# An antibody Fv against a GCN5-related N-acetyltransferase

The target was a GCN5-related N-acetyltransferase from Exiguobacterium.

Target sequence: MMEITSGTTEDGQWIREQLIAYNRQHVPATLFTETEPYCFLAWDEDEQLLGGVTASYVWNHLQVHFLWVDPENRIGGTGKQLMAKIESIAEEKSCSKILLDTFSFQAPGFYEKLGFEEYGRLPDHPAEGQTQYFFVKHL

Starting Fv, with heavy (HC) and light (LC) chains each numbered sequentially: VH: EVQLVQSGAEVKKPGSSVKVSCKASGYTFTDDAMHWVRQAPGQGLEWIGEIGPDSDKTKYNQKFKDRATLTVDKSTSTAYMELSSLRSEDTAVYYCARWVDPLDPDEEDVWGQGTLVTVSS VL: DIQMTQSPSSVSASVGDRVTITCKASQSISDDLAWYQQKPGKSPKLLIYKGNILQSGVPSRFSDSGSGTDFTLTISSLQPEDFATYFCQQENYDYSTFGGGTKVEIK

Predicted starting complex, target first:
């Protein structure tokens, strides 16, 4: 009789390793590099933080996790320059694409201006009337 | 200095079309979407649609999707709004605008001066 | 689509008065509301963006409050140059809608 039990974080790692081993039979070996995290910060002349961006290089793409620009920051172009740095890293790594998601209450139109395309959305998430958008920029 | 300069006023007959131009200067034209909004005499503002100048991607208010066409000419930094099958209720001032973006705000919104389109028989 | 209902449609006021204009959204829009001022024969001018970001050159007597569906623009001490029509706007990724406007007139 099958039994299902709770596992530990270490059990999860072992399961992940089993799947990775399976995936090696189906995905080119050149894609199995170590994940590389990136964090870039923008500062003004007085060493005040204007904004920041985080991403990870995974397989052949960059996954953007967070982009934040201080809402009181009146220096134009901070978000655009942070994303330009992300694109520069993606080009250096020969990435095929950049991925991100964002919510309707954030700034989905900002990414569209930078050449990102919506490939999916989740309506009424996290709450009724809100939408999560999934964007890709092909390189 | 950022400017949006629109074409002059037009008088049209019902059933015809109008094409309003909006020439941008003082910024990189392909950096921002161009919006179109109209205002009938004594009335509020009504969004018609937007166009991304680099991608040519458009979004339309459902009310106008069958009659409005937004285009751009990147070489002249000019956006166009064409409205077909004109009716008397299309009499309005038509504006182009570039709006503030939360993640890359400019210091100001920019609107064109407006183009009066009068539709009468 | 999200509808924006603005009230009152007009208000008569004197210089120095406190003026309050309300805007109701048919669905929750978080804090993503903009306020515009429009004088006769002129293009709209953005006053407040994202619920409380006052635009450059806009006097501090302009403020807004609210969240969700109910929003208020306040002019704390009306000046001669403030006699105009005011609009609220919501903008999401797919479309934008405006309130019907509130005309602020000399009493």
């Amino acid at each position: 009789m099958m039994e299902i039990t709770s596992g530990t974080t270490e059990d999860g790692q072992w399961i992940r390793e089993q799947l990775i081993a399976y995936n090696r039979q189906h995905v080119p070996a050149t894609l199995f590099t170590e994940t590389e995290p990136y964090c870039f910060l923008a500062w003004d002349e007085d060493e005040q933080l204007l904004g920041g961006v985080t991403a990870s290089y995974v397989w052949n793409h960059l996954q953007v996790h967070f982009l934040w620009v201080d809402p009181e920051n009146r220096i134009g172009g901070t978000g655009k320059q942070l994303m330009a740095k992300i694109e520069s890293i993606a080009e250096e790594k020969s990435c095929s694409k950049i991925l991100l998601d964002t919510f309707s209450f954030q700034a989905p139109g900002f990414y569209e201006k930078l050449g990102f395309e919506e490939y999916g959305r989740l309506p009424d998430h996290p709450a009724e009337g809100q939408t999560q958008y999934f964007f890709v920029k092909h390189l | 200095e950022v400017q949006l300069v629109q074409s002059g006023a037009e008088v049209k007959k019902p059933g015809s079309s109008v094409k309003v131009s909006c020439k941008a200067s003082g910024y990189t034209f392909t950096d921002d979407a161009m919006h179109w909004v109209r205002q009938a005499p004594g009335q509020g503002l009504e969004w018609i649609g937007e166009i991304g100048p680099d991608s040519d991607k458009t979004k339309y208010n459902q009310k106008f999707k069958d009659r409005a066409t937004l285009t751009v000419d990147k070489s002249t930094s000019t956006a166009y709004m064409e409205l077909s099958s004109l009716r008397s209720e299309d009499t309005a001032v038509y504006y182009c605008a570039r709006w503030v973006d939360p993640l890359d705000p400019d210091e100001e919104d920019v609107w064109g001066q407006g183009t009066l389109v009068t539709v009468s028989s | 689509d999200i509808q924006m209902t603005q009230s009152p449609s007009s208000v008569s006021a004197s210089v120095g008065d406190r003026v309050t204009i309300t805007c109701k959204a048919s669905q929750s829009i978080s804090d993503d509301l903009a306020w515009y001022q429009q004088k006769p024969g002129k293009s709209p001018k953005l006053l407040i963006y994202k619920g409380n970001i006052l635009q450059s050159g806009v006097p501090s007597r302009f403020s807004d409050s609210g969240s969700g569906t109910d929003f208020t623009l306040t002019i704390s001490s009306l000046q001669p140059e403030d006699f105009a029509t005011y609009f609220c706007q919501q903008e999401n990724y797919d479309y934008s809608t405006f309130g019907g406007g509130t005309k602020v007139e000399i009493k």

All structures and outcomes here were computed, and none was tested at the bench.

## CDR-H3 and the CDR1 loops

The first step combined HC D101W and D104K in CDR-H3. HC Asp101 lay against the target's Phe110 and formed a salt bridge with its Lys113, while HC Asp104 hydrogen-bonded to the backbone of target Gly77. Predicted affinity fell sharply, and the start remained the incumbent. The variant could not be placed reliably on the target. Losing acids near target lysines was a plausible cause, though neither swap could be blamed individually.

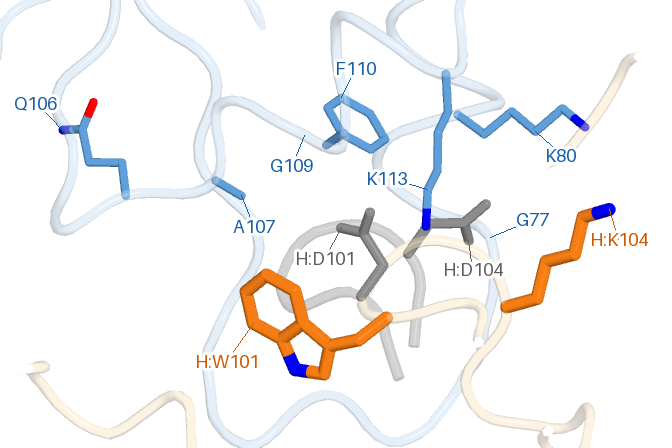
HC D101W and D104K near target Gly77, Lys80, Phe110 and Lys113, with old side chains gray, new ones orange and target residues blue. These views use one predicted model apiece and draw its polar contacts as dashes; only those that persist from model to model count as bonds in the text.

Next came HC D106G with LC S30D. HC Asp106 only grazed target Arg74, and LC Ser30 rested on target Phe105. The pair was predicted to bind better and became the incumbent. HC Gly106 skimmed the target loop from Asn73 to Gly76, while LC Asp30 kept the Phe105 contact and added a hydrogen bond to target Gln130. Either that bond or a more pliable CDR-H3 could have helped.

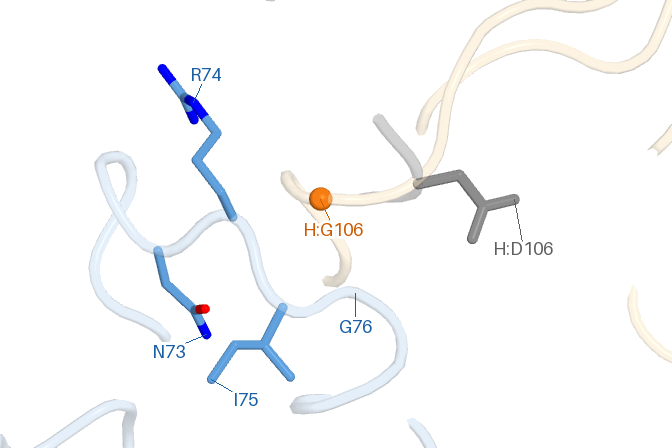
HC D106G beside target Asn73 to Gly76, with the old binder laid onto the new pose.

HC D32S replaced a CDR-H1 aspartate that formed salt bridges with target Lys80 and Lys113. Predicted affinity was lower, so the aspartate stayed. Serine scarcely reached either lysine, and the bridge from HC Asp104 to Lys80 also disappeared. A negative charge seemed to suit this spot between the lysines.

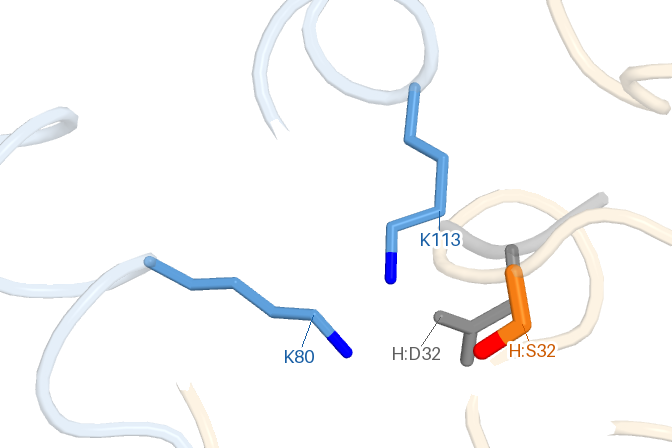
HC D32S with target Lys80 and Lys113.

## CDR-H2 and the far side of CDR-H3

The fourth step paired HC S55T with G106D. HC Ser55 had no consistent partner, and HC Gly106 lightly touched the target loop around Arg74. The combination was predicted to be damaging and was dropped. HC Thr55 brushed target Glu112 and Gly115, and HC Asp106 packed against Arg74 and bonded to the target's Gly76 backbone. However, HC Leu103 and Asp104 lost hydrogen bonds to the target backbone at Gly79 and Lys80, suggesting a poorer seating of CDR-H3.

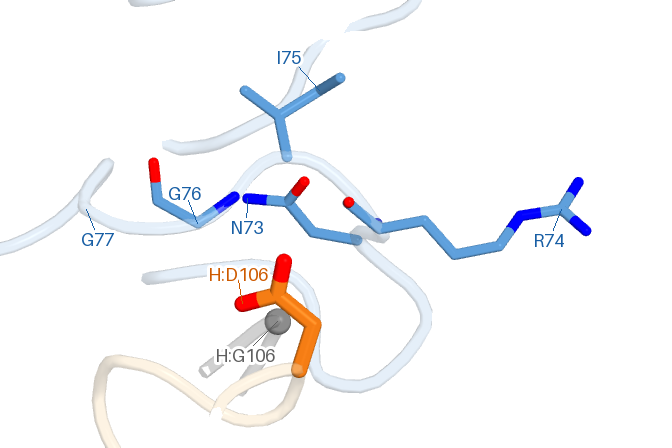
HC G106D beside target Asn73 to Gly77.

In CDR-H2, HC G52V put a side chain where glycine had made no lasting contact. Predicted affinity rose, and the swap was carried forward. Valine settled against target Glu112 and Lys113, and nearby HC Asp54 gained contact with target Gly115 and a salt bridge to target Lys137. The small hydrophobic group probably filled a gap along the aliphatic stems of Glu112 and Lys113.

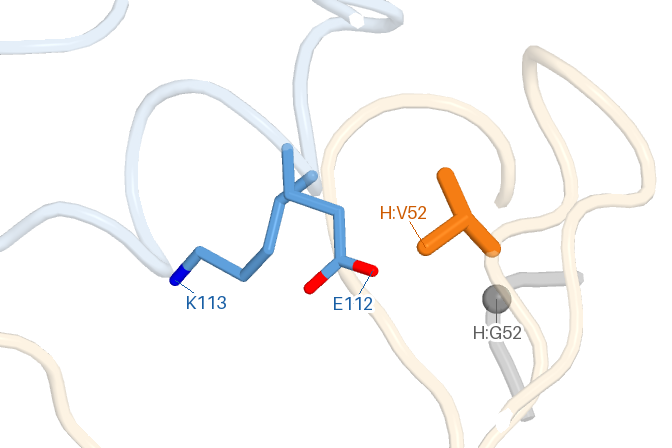
HC G52V with target Glu112 and Lys113.

HC S55T was then tried alone, at a serine that now just reached target Gly115. It was predicted to be tolerated, with no clear gain, and the incumbent stood. Threonine packed against Gly115 as HC Asp54 let go of it, so one contact may simply have replaced another.

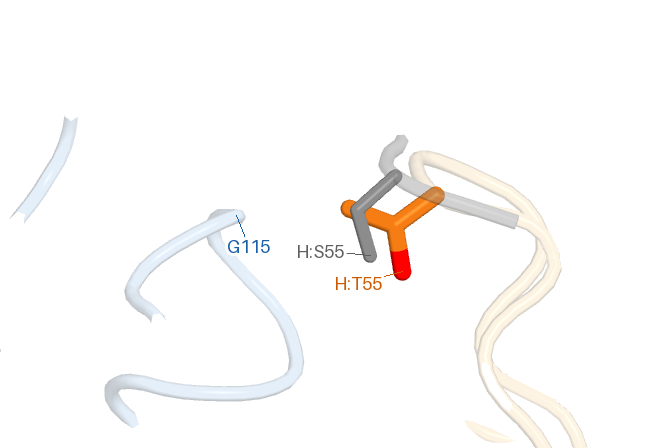
HC S55T next to target Gly115.

HC G106Y placed a ring where glycine had skirted target Asn73, Arg74 and Gly76. This variant was predicted to bind worse and was set aside. Tyrosine leaned on Arg74, but HC Asp31 lost target Lys80, and HC Asp54 lost target Gly115 and Lys137. The bulk may have shifted the Fv at a cost that new contacts did not repay.

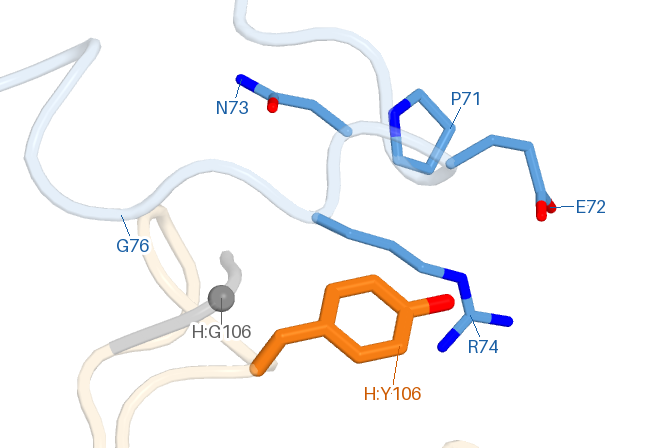
HC G106Y near target Pro71, Asn73, Arg74 and Gly76.

The eighth step joined HC V52I and K57F. The valine sat on target Glu112 and Lys113, and the lysine made glancing contact with target Glu112 and Glu118. Predicted affinity fell, and neither swap was kept. Isoleucine retained the valine's partners and phenylalanine lay against Glu112, but the bridge from HC Asp54 to target Lys137 was lost. Crowding, or removing a positive charge beside the glutamates, could have been responsible.

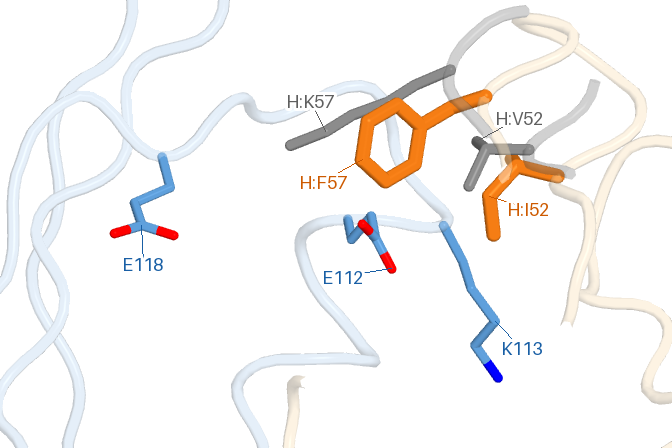
HC V52I and K57F with target Glu112, Lys113 and Glu118.

HC D104G and P105Q followed. HC Asp104 hydrogen-bonded to the target backbone from Thr78 to Lys80 and paired with the charge of Lys80, while HC Pro105 rested on target Val69 and Pro71. Predicted affinity was far lower, leaving the incumbent in place. Glycine hardly met the target, and glutamine kept only the proline's backbone bond to target Gly76. The pair probably removed both a polar anchor and a ring that stiffened the loop.

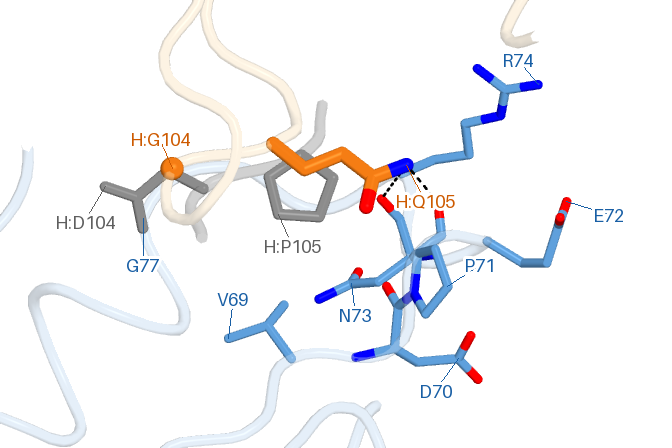
HC D104G and P105Q near target Val69, Pro71 and Gly77.

The tenth step made HC G106D by itself, again replacing the glycine that skimmed the target's Arg74 loop. It was predicted to be damaging, and glycine stayed. Aspartate packed along target Arg74 to Gly76 and bonded to the Ile75 backbone, yet HC Asp31 and Asp54 lost the same contacts as with tyrosine. Both side chains thus added local contact at an apparent cost elsewhere, which suggested that glycine had contributed to the gain in the second step.

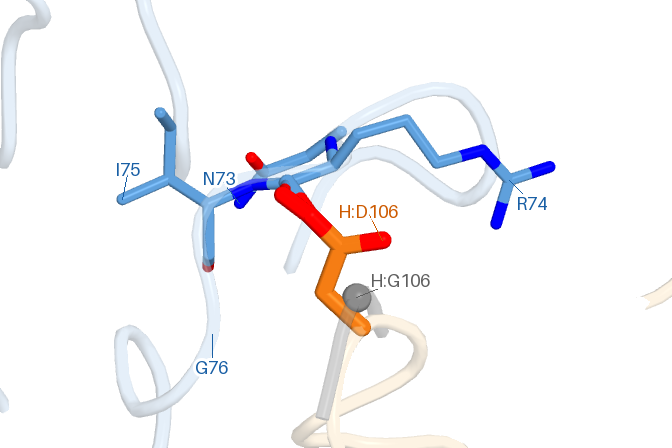
HC G106D with target Asn73, Arg74, Ile75 and Gly76.

## The light-chain contacts and the heavy-chain loop tips

LC D32N altered a CDR-L1 aspartate that made only faint contact with target Ser104. Predicted affinity was higher, giving a new incumbent. Asparagine hydrogen-bonded to the Ser104 backbone, plausibly because its amide can donate a bond where a carboxylate cannot. The gain came even though HC Asp54 lost its bridge to target Lys137, so that bridge appeared dispensable.

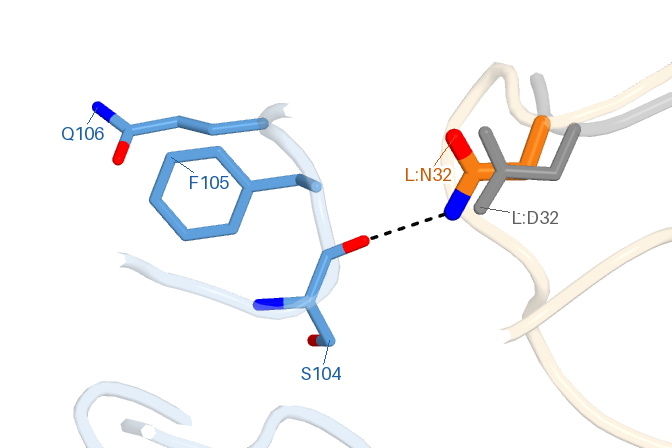
LC D32N beside target Ser104, Phe105 and Gln106.

HC L103F was next combined with G106D. The leucine nestled among target Leu67, Val69, Ala107, Phe110 and Tyr111, and the glycine still grazed the target's Arg74 loop. The variant was predicted to bind worse and was not retained. Phenylalanine reached the same pocket but lacked the leucine's backbone bond to target Gly79, while aspartate engaged target Arg74 and Gly76. Since G106D alone had lowered predicted affinity, the ring's own effect remained unclear.

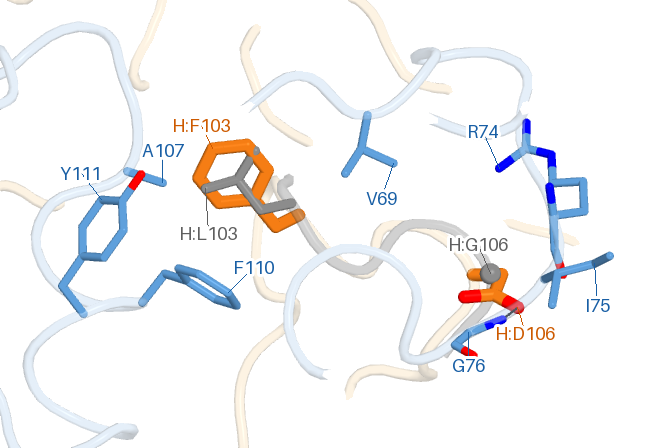
HC L103F and G106D near target Val69, Arg74, Phe110 and Tyr111.

HC D54L and S55T changed the tip of CDR-H2. The aspartate by now only brushed target Lys113 to Gly115 and Lys137, and the serine had no stable contact. The swaps were predicted to be advantageous, and both entered the incumbent. HC Leu54 packed against target Leu114, and HC Thr55 against Gly115. As S55T had been neutral in an earlier background, the leucine pairing was the likelier cause, though the swaps may have cooperated.

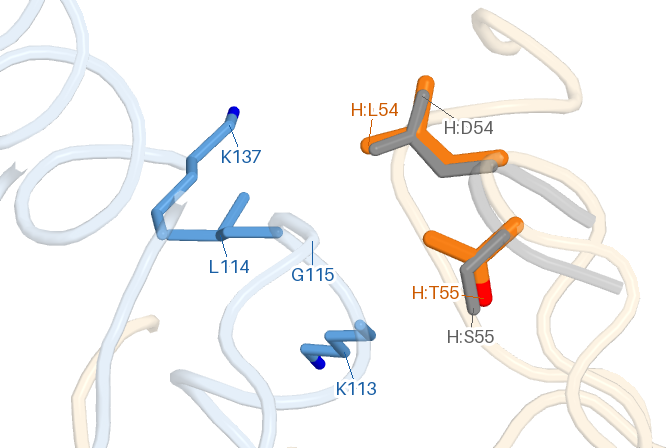
HC D54L and S55T with target Lys113, Leu114, Gly115 and Lys137.

LC Y93F removed the hydroxyl from a CDR-L3 ring surrounded by target Pro108, Gly109, Glu112, Glu118, Tyr133 and Phe135. Predicted affinity was essentially unchanged, and tyrosine stayed. Phenylalanine kept all those neighbours, implying that the hydroxyl added little.

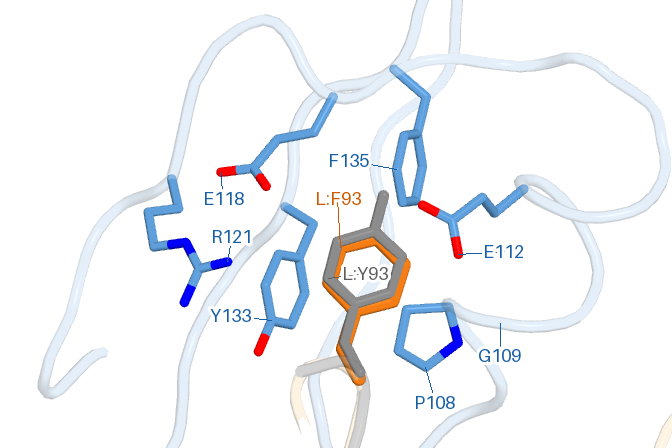
LC Y93F among target Pro108, Glu112, Tyr133 and Phe135.

## The whole interface

The best design carried HC G52V, D54L, S55T and D106G with LC S30D and D32N, and was predicted to bind far better than the start.

Final sequence: VH: EVQLVQSGAEVKKPGSSVKVSCKASGYTFTDDAMHWVRQAPGQGLEWIGEIVPLTDKTKYNQKFKDRATLTVDKSTSTAYMELSSLRSEDTAVYYCARWVDPLDPGEEDVWGQGTLVTVSS VL: DIQMTQSPSSVSASVGDRVTITCKASQSIDDNLAWYQQKPGKSPKLLIYKGNILQSGVPSRFSDSGSGTDFTLTISSLQPEDFATYFCQQENYDYSTFGGGTKVEIK

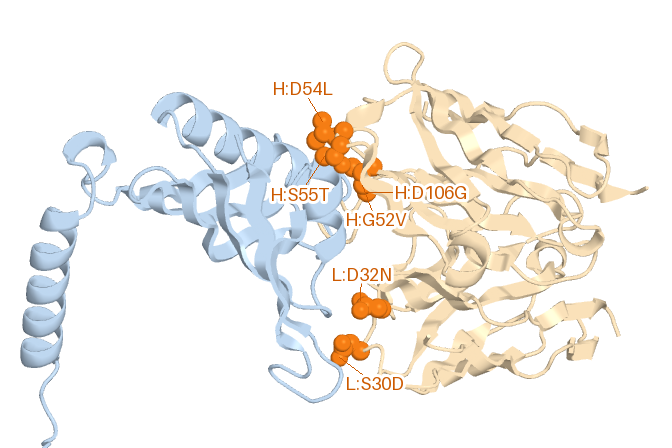
The final complex, with the target pale blue, the binder pale orange and side chains that differ from the start as orange spheres.

The predictions favored a CDR-H3 with HC Leu103 in the hydrophobic pocket, HC Asp104 against the target's Thr78 to Lys80 backbone, HC Pro105 beside it and glycine at HC 106. Acids at HC 32, 101, 104 and 107 met target Lys80 and Lys113. In CDR-H2, modest hydrophobic groups were preferred, with valine at HC 52 and leucine at HC 54 alongside threonine at HC 55. The favored light chain offered a neutral amide at LC 32 and an aromatic ring at LC 93.

By the same predictions, the changes to avoid were removing acids that faced the target's lysines and placing aspartate or tyrosine at HC 106, whatever local contacts they added. Bulkier residues at HC 52 and 57 were also disfavored, at least when introduced together.